Researcher: How does an antibody grip a small, cysteine-rich surface that mixes exposed backbone, polar side chains and a few greasy patches? The target is a DNA ligase from Vibrionaceae, possibly just one domain of it.

Target sequence: MNQNVCPHCSSELSWKNDQYYCDFCQQSVLKKAVCPDCQSTMEKLQACGSASYFCHSCNELKSKSRVQICFEMMD

Starting Fv: VH: QVQLVQSGAEVKKPGSSVKVSCKASGGNFRRDPISWVRQAPGQGLEWMGGIIPGLGRTNYAQKFQGRVTITADESTSTAYMELSSLRSEDTAVYYCARASPRLHAHVFDYWGRGTLVTVSS VL: DIQMTQSPSTLSASVGDRVTITCRASEGIYDFVAWYQQKPGKAPKLLIYKASTLYSGVPSRFSGSRSGTEFTLTISSLQPDDFATYYCQQYATTSTTFGGGTKVEIK

The two are predicted to dock like this:
């Protein structure tokens, strides 16, 4: 299952230095959580081994199962 | 500076095949995706497929699956698109297009000048 | 495939006008939209990607925005060089698609 793929070359991403990284492209990649209702980026809230996602535009927490994950090339 | 130089115009008969070349200079041919986009006369843009040259990884639009083959030759920095079983509705300008580093594969910041392929009986 | 419904198909405008072109995606695509300008006989040129990020060298009179699944290209003050056809593109899936285009003509 290749859920974490580079948006430039589609290679599987690795985890290096607290970042997603594409070894083939030699570039960092940003993982974003996107609100399923309004398509805005969401803030990940981490607590005690679990994650919740807050949409500032909707002013609501969204369940993890509804979150859309996207990847974006970093500078 | 990145440049994409395409082969010249072609006139083809229905049922035949055409192979268009796209020579890249500048940039990193191995890493940067190259796509093929066509435009029929007076019509909009239509993505056909693309390749990551250094990986040989290809993706094709469903409409063209089975008729289009996209390849790349790293030694010459040249991508190719071959379309088989040509029909009159395949008459179009065929562009190659490239995504530079830090762009999504389908964000095309460099384009060839296009190759007119005319399919007529 | 995700459909990009672009409107209007043709737009008449004068130099100095504010021009707005719209694309609506058939489903949620986040900000995976690019905009291109094409002049007759020429290849398209990239203007905007990520819905609102201006590509290098593109004049600042061009801007892009998103509201839900609706995407807008705006030219704040139309210049003679801006008479062209404009296309939106979604790249949210492995099968990228373009809108039908908007021809901006002199009034």
């Amino acid at each position: 299952m290749n859920q974490n793929v580079c948006p430039h070359c589609s290679s599987e991403l690795s985890w290096k230095n607290d970042q997603y990284y594409c070894d083939f492209c030699q570039q960092s990649v940003l993982k974003k959580a996107v609100c399923p209702d309004c398509q805005s980026t969401m803030e990940k809230l981490q607590a005690c081994g679990s994650a919740s996602y807050f949409c500032h535009s909707c002013n609501e927490l969204k369940s993890k199962s509804r979150v859309q994950i996207c990847f974006e090339m970093m500078d | 500076q990145v440049q994409l130089v395409q082969s010249g115009a072609e006139v083809k008969k229905p049922g035949s095949s055409v192979k268009v070349s796209c020579k890249a200079s500048g940039g990193n041919f191995r890493r940067d995706p190259i796509s093929w986009v066509r435009q029929a006369p007076g019509q909009g843009l239509e993505w056909m497929g693309g390749i990551i040259p250094g990986l040989g990884r290809t993706n094709y639009a469903q409409k063209f699956q089975g008729r289009v083959t996209i390849t790349a030759d790293e030694s010459t920095s040249t991508a190719y698109m071959e379309l088989s079983s040509l029909r009159s509705e395949d008459t179009a300008v065929y562009y190659c297009a490239r995504a530079s580093p830090r762009l999504h594969a389908h964000v095309f910041d460099y384009w060839g000048r296009g190759t007119l392929v005319t399919v007529s009986s | 495939d995700i459909q990009m419904t672009q409107s209007p198909s043709t737009l008449s405008a004068s130099v100095g006008d504010r021009v707005t072109i719209t694309c609506r995606a058939s489903e949620g695509i986040y900000d995976f939209v690019a905009w291109y300008q094409q002049k007759p006989g020429k290849a398209p040129k990239l203007l905007i990607y990520k819905a609102s990020t201006l590509y290098s060298g593109v004049p600042s009179r061009f801007s892009g925005s998103r509201s839900g699944t609706e995407f807008t290209l705006t030219i704040s003050s139309l210049q003679p060089d801006d008479f062209a056809t404009y296309y939106c593109q979604q790249y949210a899936t492995t099968s990228t698609t373009f809108g039908g285009g908007t021809k901006v003509e002199i009034k």

Modeller: Every structure and binding outcome here is computed, and none is measured. HC and LC mark the antibody's heavy and light chains, each numbered sequentially.

Researcher: HC L103, in CDR-H3, hydrogen-bonds through its backbone to target H8. Is predicted binding impaired by L103I?

Modeller: Yes, impaired. No reliable pose emerges, so there are no new contacts to read. Isoleucine branches at the beta carbon, which may disturb the backbone shape that bond needs.

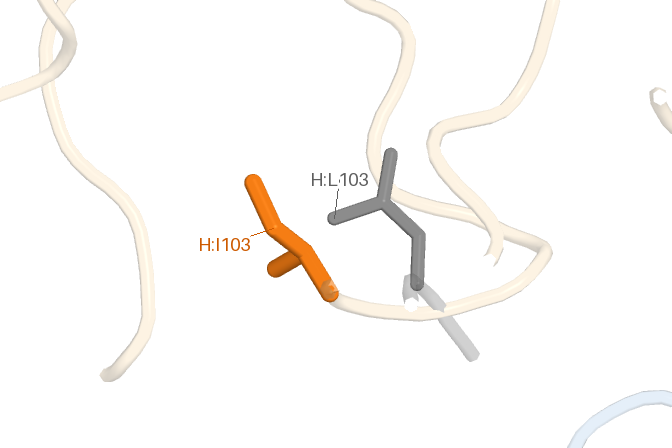
HC L103I, with no target residue near enough to draw; close-ups show old side chains in gray, new in orange and target residues in blue. The close-ups each come from a single predicted structure, whose polar contacts are dashed; some don't hold up in repeat predictions, and the text doesn't count them.

Researcher: HC P101, in the same loop, grazes target H8 and Q27. Does P101R send predicted binding up, down or flat?

Modeller: Flat. The arginine hydrogen-bonds to the backbone of target C25 and Q26 and rests against Q27, but HC R102 loses its backbone bond to Q27, and LC Y30 leaves target T41. Gains and losses may cancel.

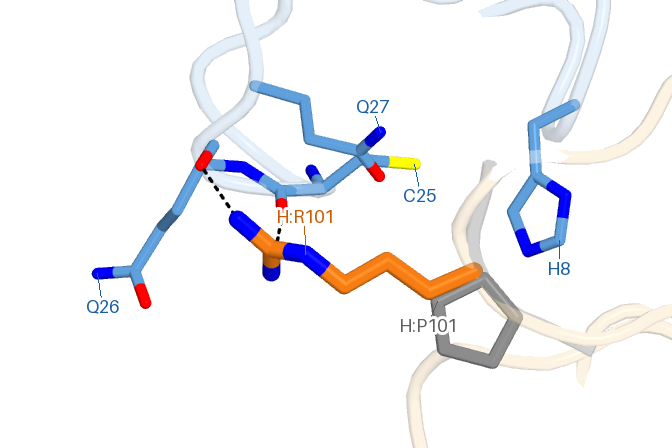
HC P101R with target H8, C25, Q26 and Q27.

Researcher: HC A99, also in CDR-H3, just brushes target H8. Does A99Q weaken or strengthen modelled binding?

Modeller: It weakens it greatly, and the complex has no dependable pose. There may be too little room for glutamine beside that histidine.

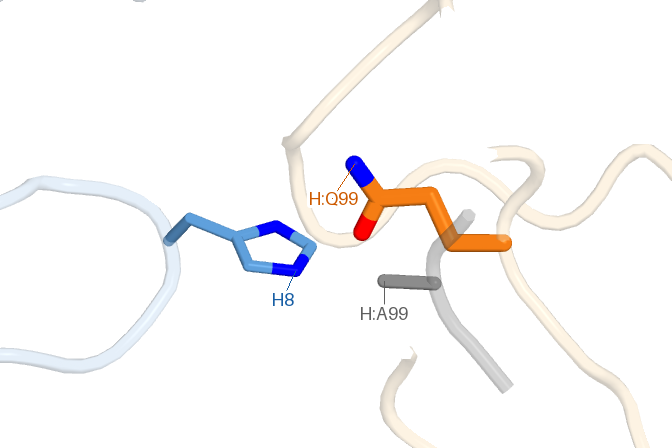
HC A99Q with target H8.

Researcher: Take HC L103 again, with its backbone bond to target H8. Which is predicted to bind more tightly, L103V or the template, our best design so far?

Modeller: The template, by a wide margin. The valine design cannot be placed with confidence. Valine shares isoleucine's beta branch, which adds to the suspicion that this loop dislikes crowding near its backbone.

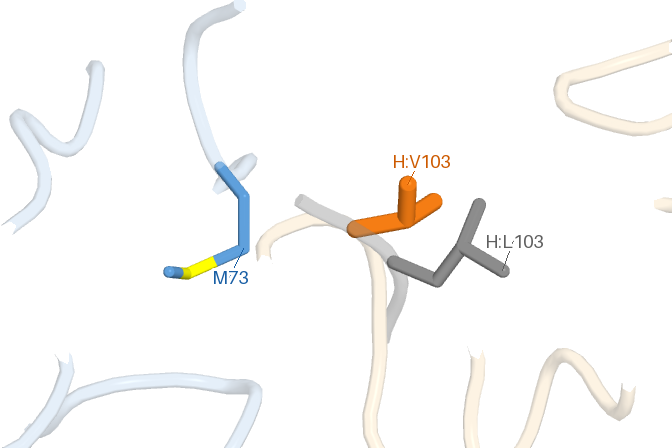
HC L103V with target M73.

Researcher: LC K50, in CDR-L2, lies against target E72 and forms a salt bridge with it. Is binding expected to suffer with K50P?

Modeller: Yes, it suffers. Proline makes no lasting contact, and other contacts rearrange, with LC Y30 losing its hydrogen bond to target K32. The missing charge pair is a plausible cause, though proline could also distort the loop.

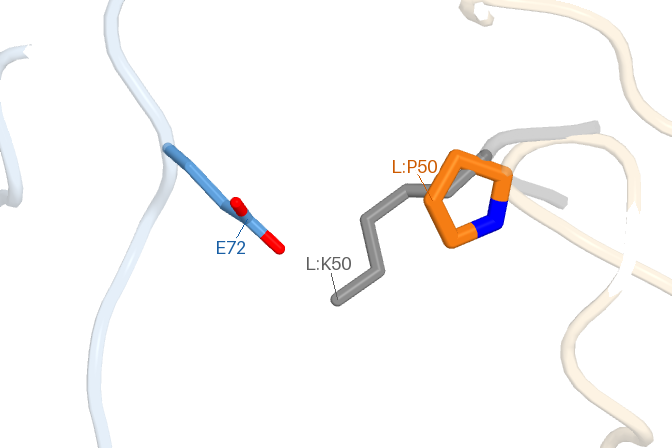
LC K50P with target E72.

Researcher: LC D31, in CDR-L1, sits close to target E72, acid beside acid. Up, down or flat for D31N in the predictions?

Modeller: Up. Asparagine hydrogen-bonds to E72, and LC Y30 now leans on E72 too, while giving up its bond to target K32. The amide probably helps by replacing repulsion with a hydrogen-bond donor of similar size. This design becomes the template.

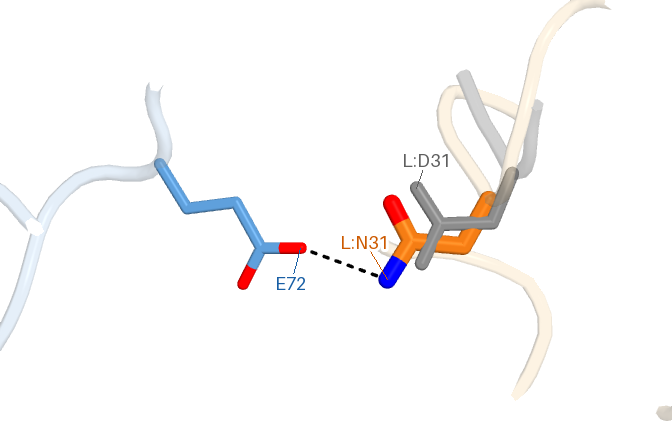
LC D31N with target E72.

Researcher: HC P33, in CDR-H1, rests on target H8. Does P33S weaken or strengthen predicted binding?

Modeller: It strengthens it greatly. Serine hardly reaches H8, but CDR-H2 engages more: HC I52 meets target H8, HC L55 meets target C9, and HC R57 hydrogen-bonds to target S11. Meanwhile HC R31 lets go of target Q26, and HC D32 loses its bond to H8. Removing the rigid proline may let the loops settle differently around the target. The template now carries LC D31N and HC P33S.

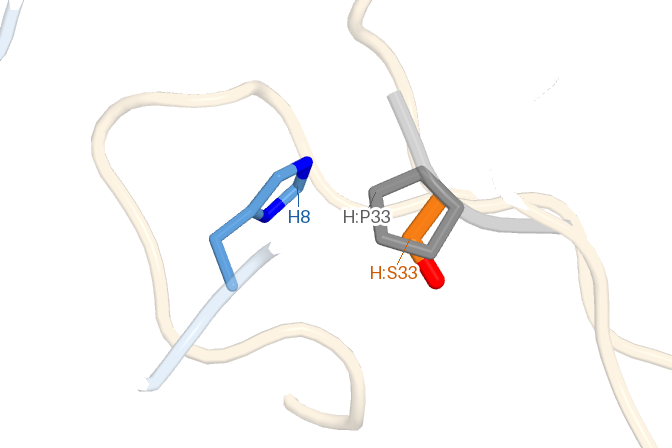
HC P33S with target H8.

Researcher: HC R31 bonds through its backbone to target H8, bonds to the backbone of target F24, and lies against F24 and C25. Which should bind more tightly in the model, R31H or the template?

Modeller: They look equivalent. Histidine keeps the H8 bond and the F24 packing, which may be the parts that matter. The bond to F24 and the C25 contact go, as does HC R30's contact with F24. The template stays.

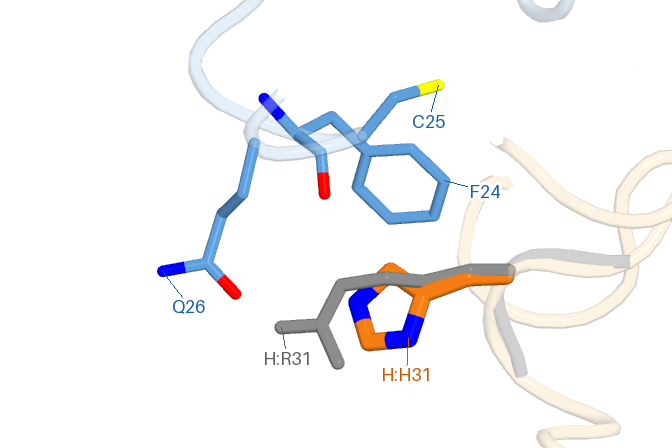
HC R31H with target F24, C25 and Q26.

Researcher: Next door, HC R30 lies against target F24. Is computed binding impaired by R30M?

Modeller: No, it's preserved. Methionine only skims F24, and LC Y30 and LC F32 lose their packing on target E72. Other HC residues also cover F24, which may make this contact dispensable.

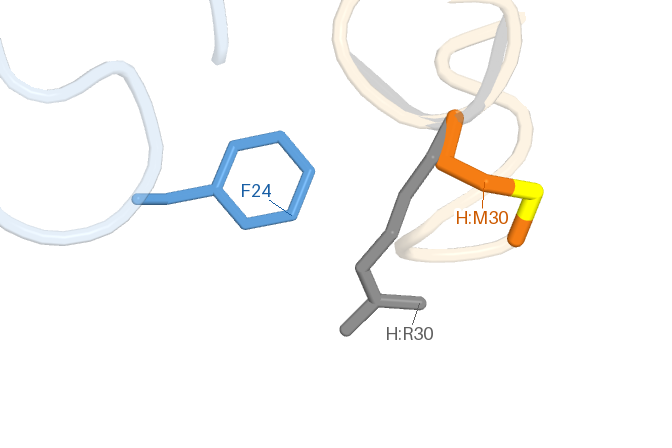
HC R30M with target F24.

Researcher: The template's HC S33 makes only glancing contact with target H8. Is predicted binding up, down or flat with S33R?

Modeller: Flat, so serine stays. Arginine also just grazes H8. Since such different side chains do equally well, the earlier gain probably comes from losing proline rather than from anything particular to serine.

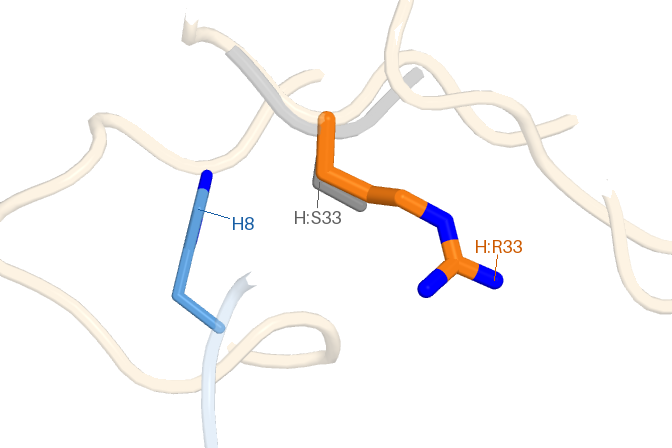
HC S33R with target H8.

Researcher: HC L103 still makes its backbone bond to target H8 in this template. Does L103Y weaken or strengthen modelled binding?

Modeller: Neither; it's steady. Tyrosine keeps that bond, though HC R102 slips off target Q27. Bulk appears acceptable here, and like leucine, tyrosine has no beta branch.

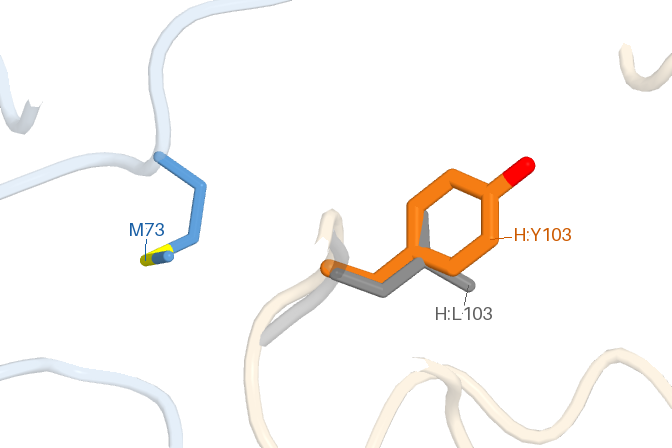
HC L103Y with target M73.

Researcher: And L103F, at the same HC position bonded to target H8? Is that design or the template predicted to bind more tightly?

Modeller: Neither has the edge. Again the H8 bond survives and HC R102 loses target Q27, so tyrosine's hydroxyl seems immaterial. Beta branching fits all four swaps at this position, although isoleucine and valine sit in the earlier template, so the comparison is imperfect.

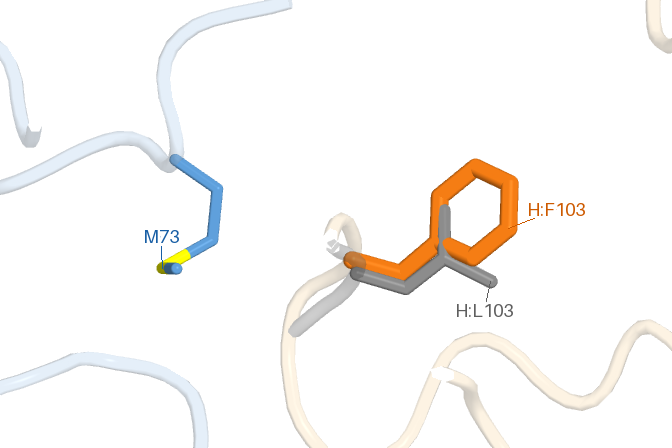
HC L103F with target M73.

Researcher: HC A105, in CDR-H3, makes a backbone-to-backbone hydrogen bond with target P7 and nestles against target H8. Is predicted binding impaired by A105V?

Modeller: No, it holds level. Valine keeps both contacts. The bond needs no particular side chain, and there seems to be room for two extra methyl groups, even with a beta branch.

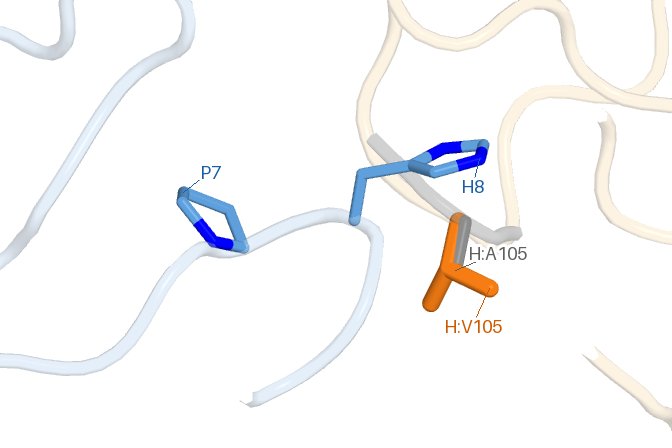
HC A105V with target P7 and H8.

Researcher: In the template, HC R102 rests on target Q27. Up, down or flat for R102H, as modelled?

Modeller: Flat. Histidine rests on Q27 too. The salt bridge that R102 makes with target D75 in the starting design is already absent from this template, so the charge may have little to do.

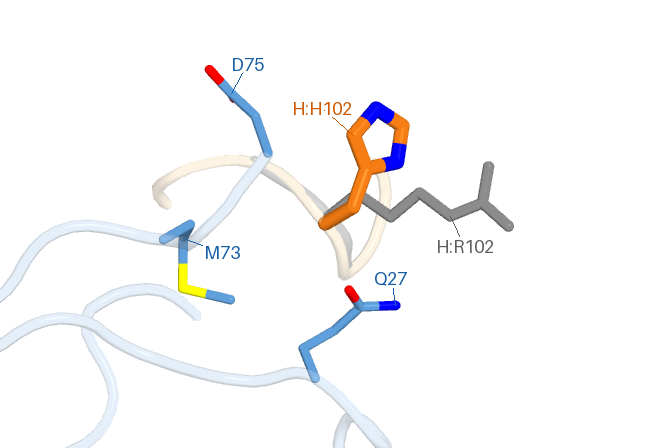
HC R102H with target Q27, M73 and D75.

Researcher: HC R57, in CDR-H2, hydrogen-bonds to target S11 and the backbone of C9, and lies along S10. Does R57S weaken or strengthen predicted binding?

Modeller: Neither; it's unchanged. Serine has no persistent contact with the target, and the contacts don't explain why that costs so little. Exposed hydrogen bonds may gain little over bonds to water.

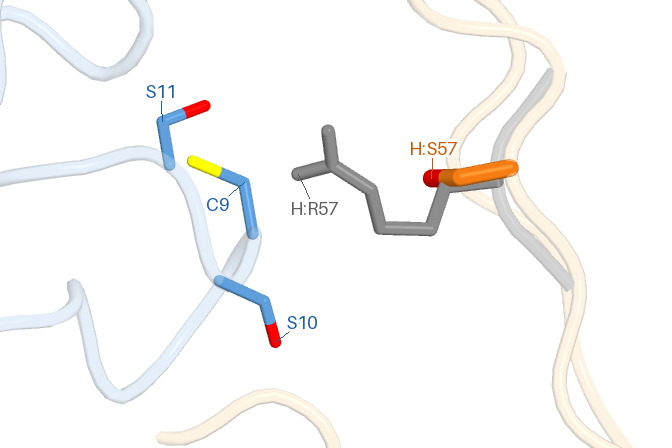
HC R57S with target C9, S10 and S11.

Researcher: Which design comes out best overall?

Modeller: The one carrying just HC P33S and LC D31N. It is predicted to bind far better than the start, with a confidently modelled interface.

Final Fv: VH: QVQLVQSGAEVKKPGSSVKVSCKASGGNFRRDSISWVRQAPGQGLEWMGGIIPGLGRTNYAQKFQGRVTITADESTSTAYMELSSLRSEDTAVYYCARASPRLHAHVFDYWGRGTLVTVSS VL: DIQMTQSPSTLSASVGDRVTITCRASEGIYNFVAWYQQKPGKAPKLLIYKASTLYSGVPSRFSGSRSGTEFTLTISSLQPDDFATYYCQQYATTSTTFGGGTKVEIK

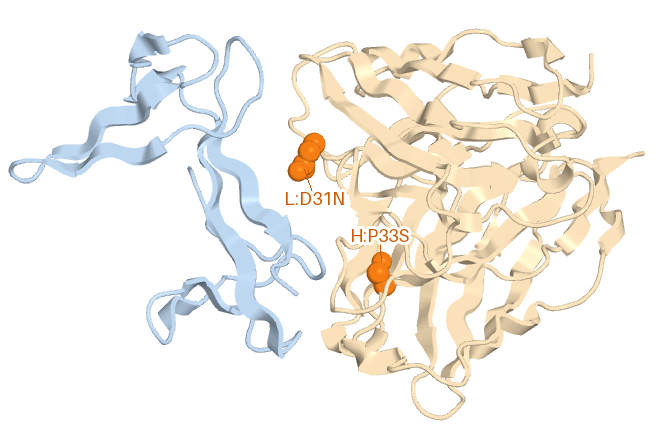
The final complex, with the target in pale blue, the binder in pale orange and the side chains changed from the start as orange spheres.

Researcher: So what does this target want from a binder?

Modeller: The predictions favor a grip on two patches. At the first, the backbones of HC R31, S100 and L103 bond to target H8, and that of HC A105 to target P7, while hydrophobic HC I52 and L55 cover target C9 and F24. Supporting that arrangement seems to call for a small residue at HC 99, leucine or an aromatic at HC 103, and serine or arginine in place of proline at HC 33.

At the second, aromatic LC Y30 and F32 lie on target C70 and E72, while LC R66 bonds to target C38, Q39 and S40. Those three, like HC I52 and L55, are never swapped, so their value is inferred from contacts alone. Near target E72, the predictions favor a neutral hydrogen-bond donor at LC 31 and keeping lysine at LC 50.

HC 30, 31, 57, 101, 102 and 105 each tolerate the one swap tried, without gain. The choices to avoid, on these predictions, are an acid at LC 31, proline at HC 33 or LC 50, glutamine at HC 99, and isoleucine or valine at HC 103.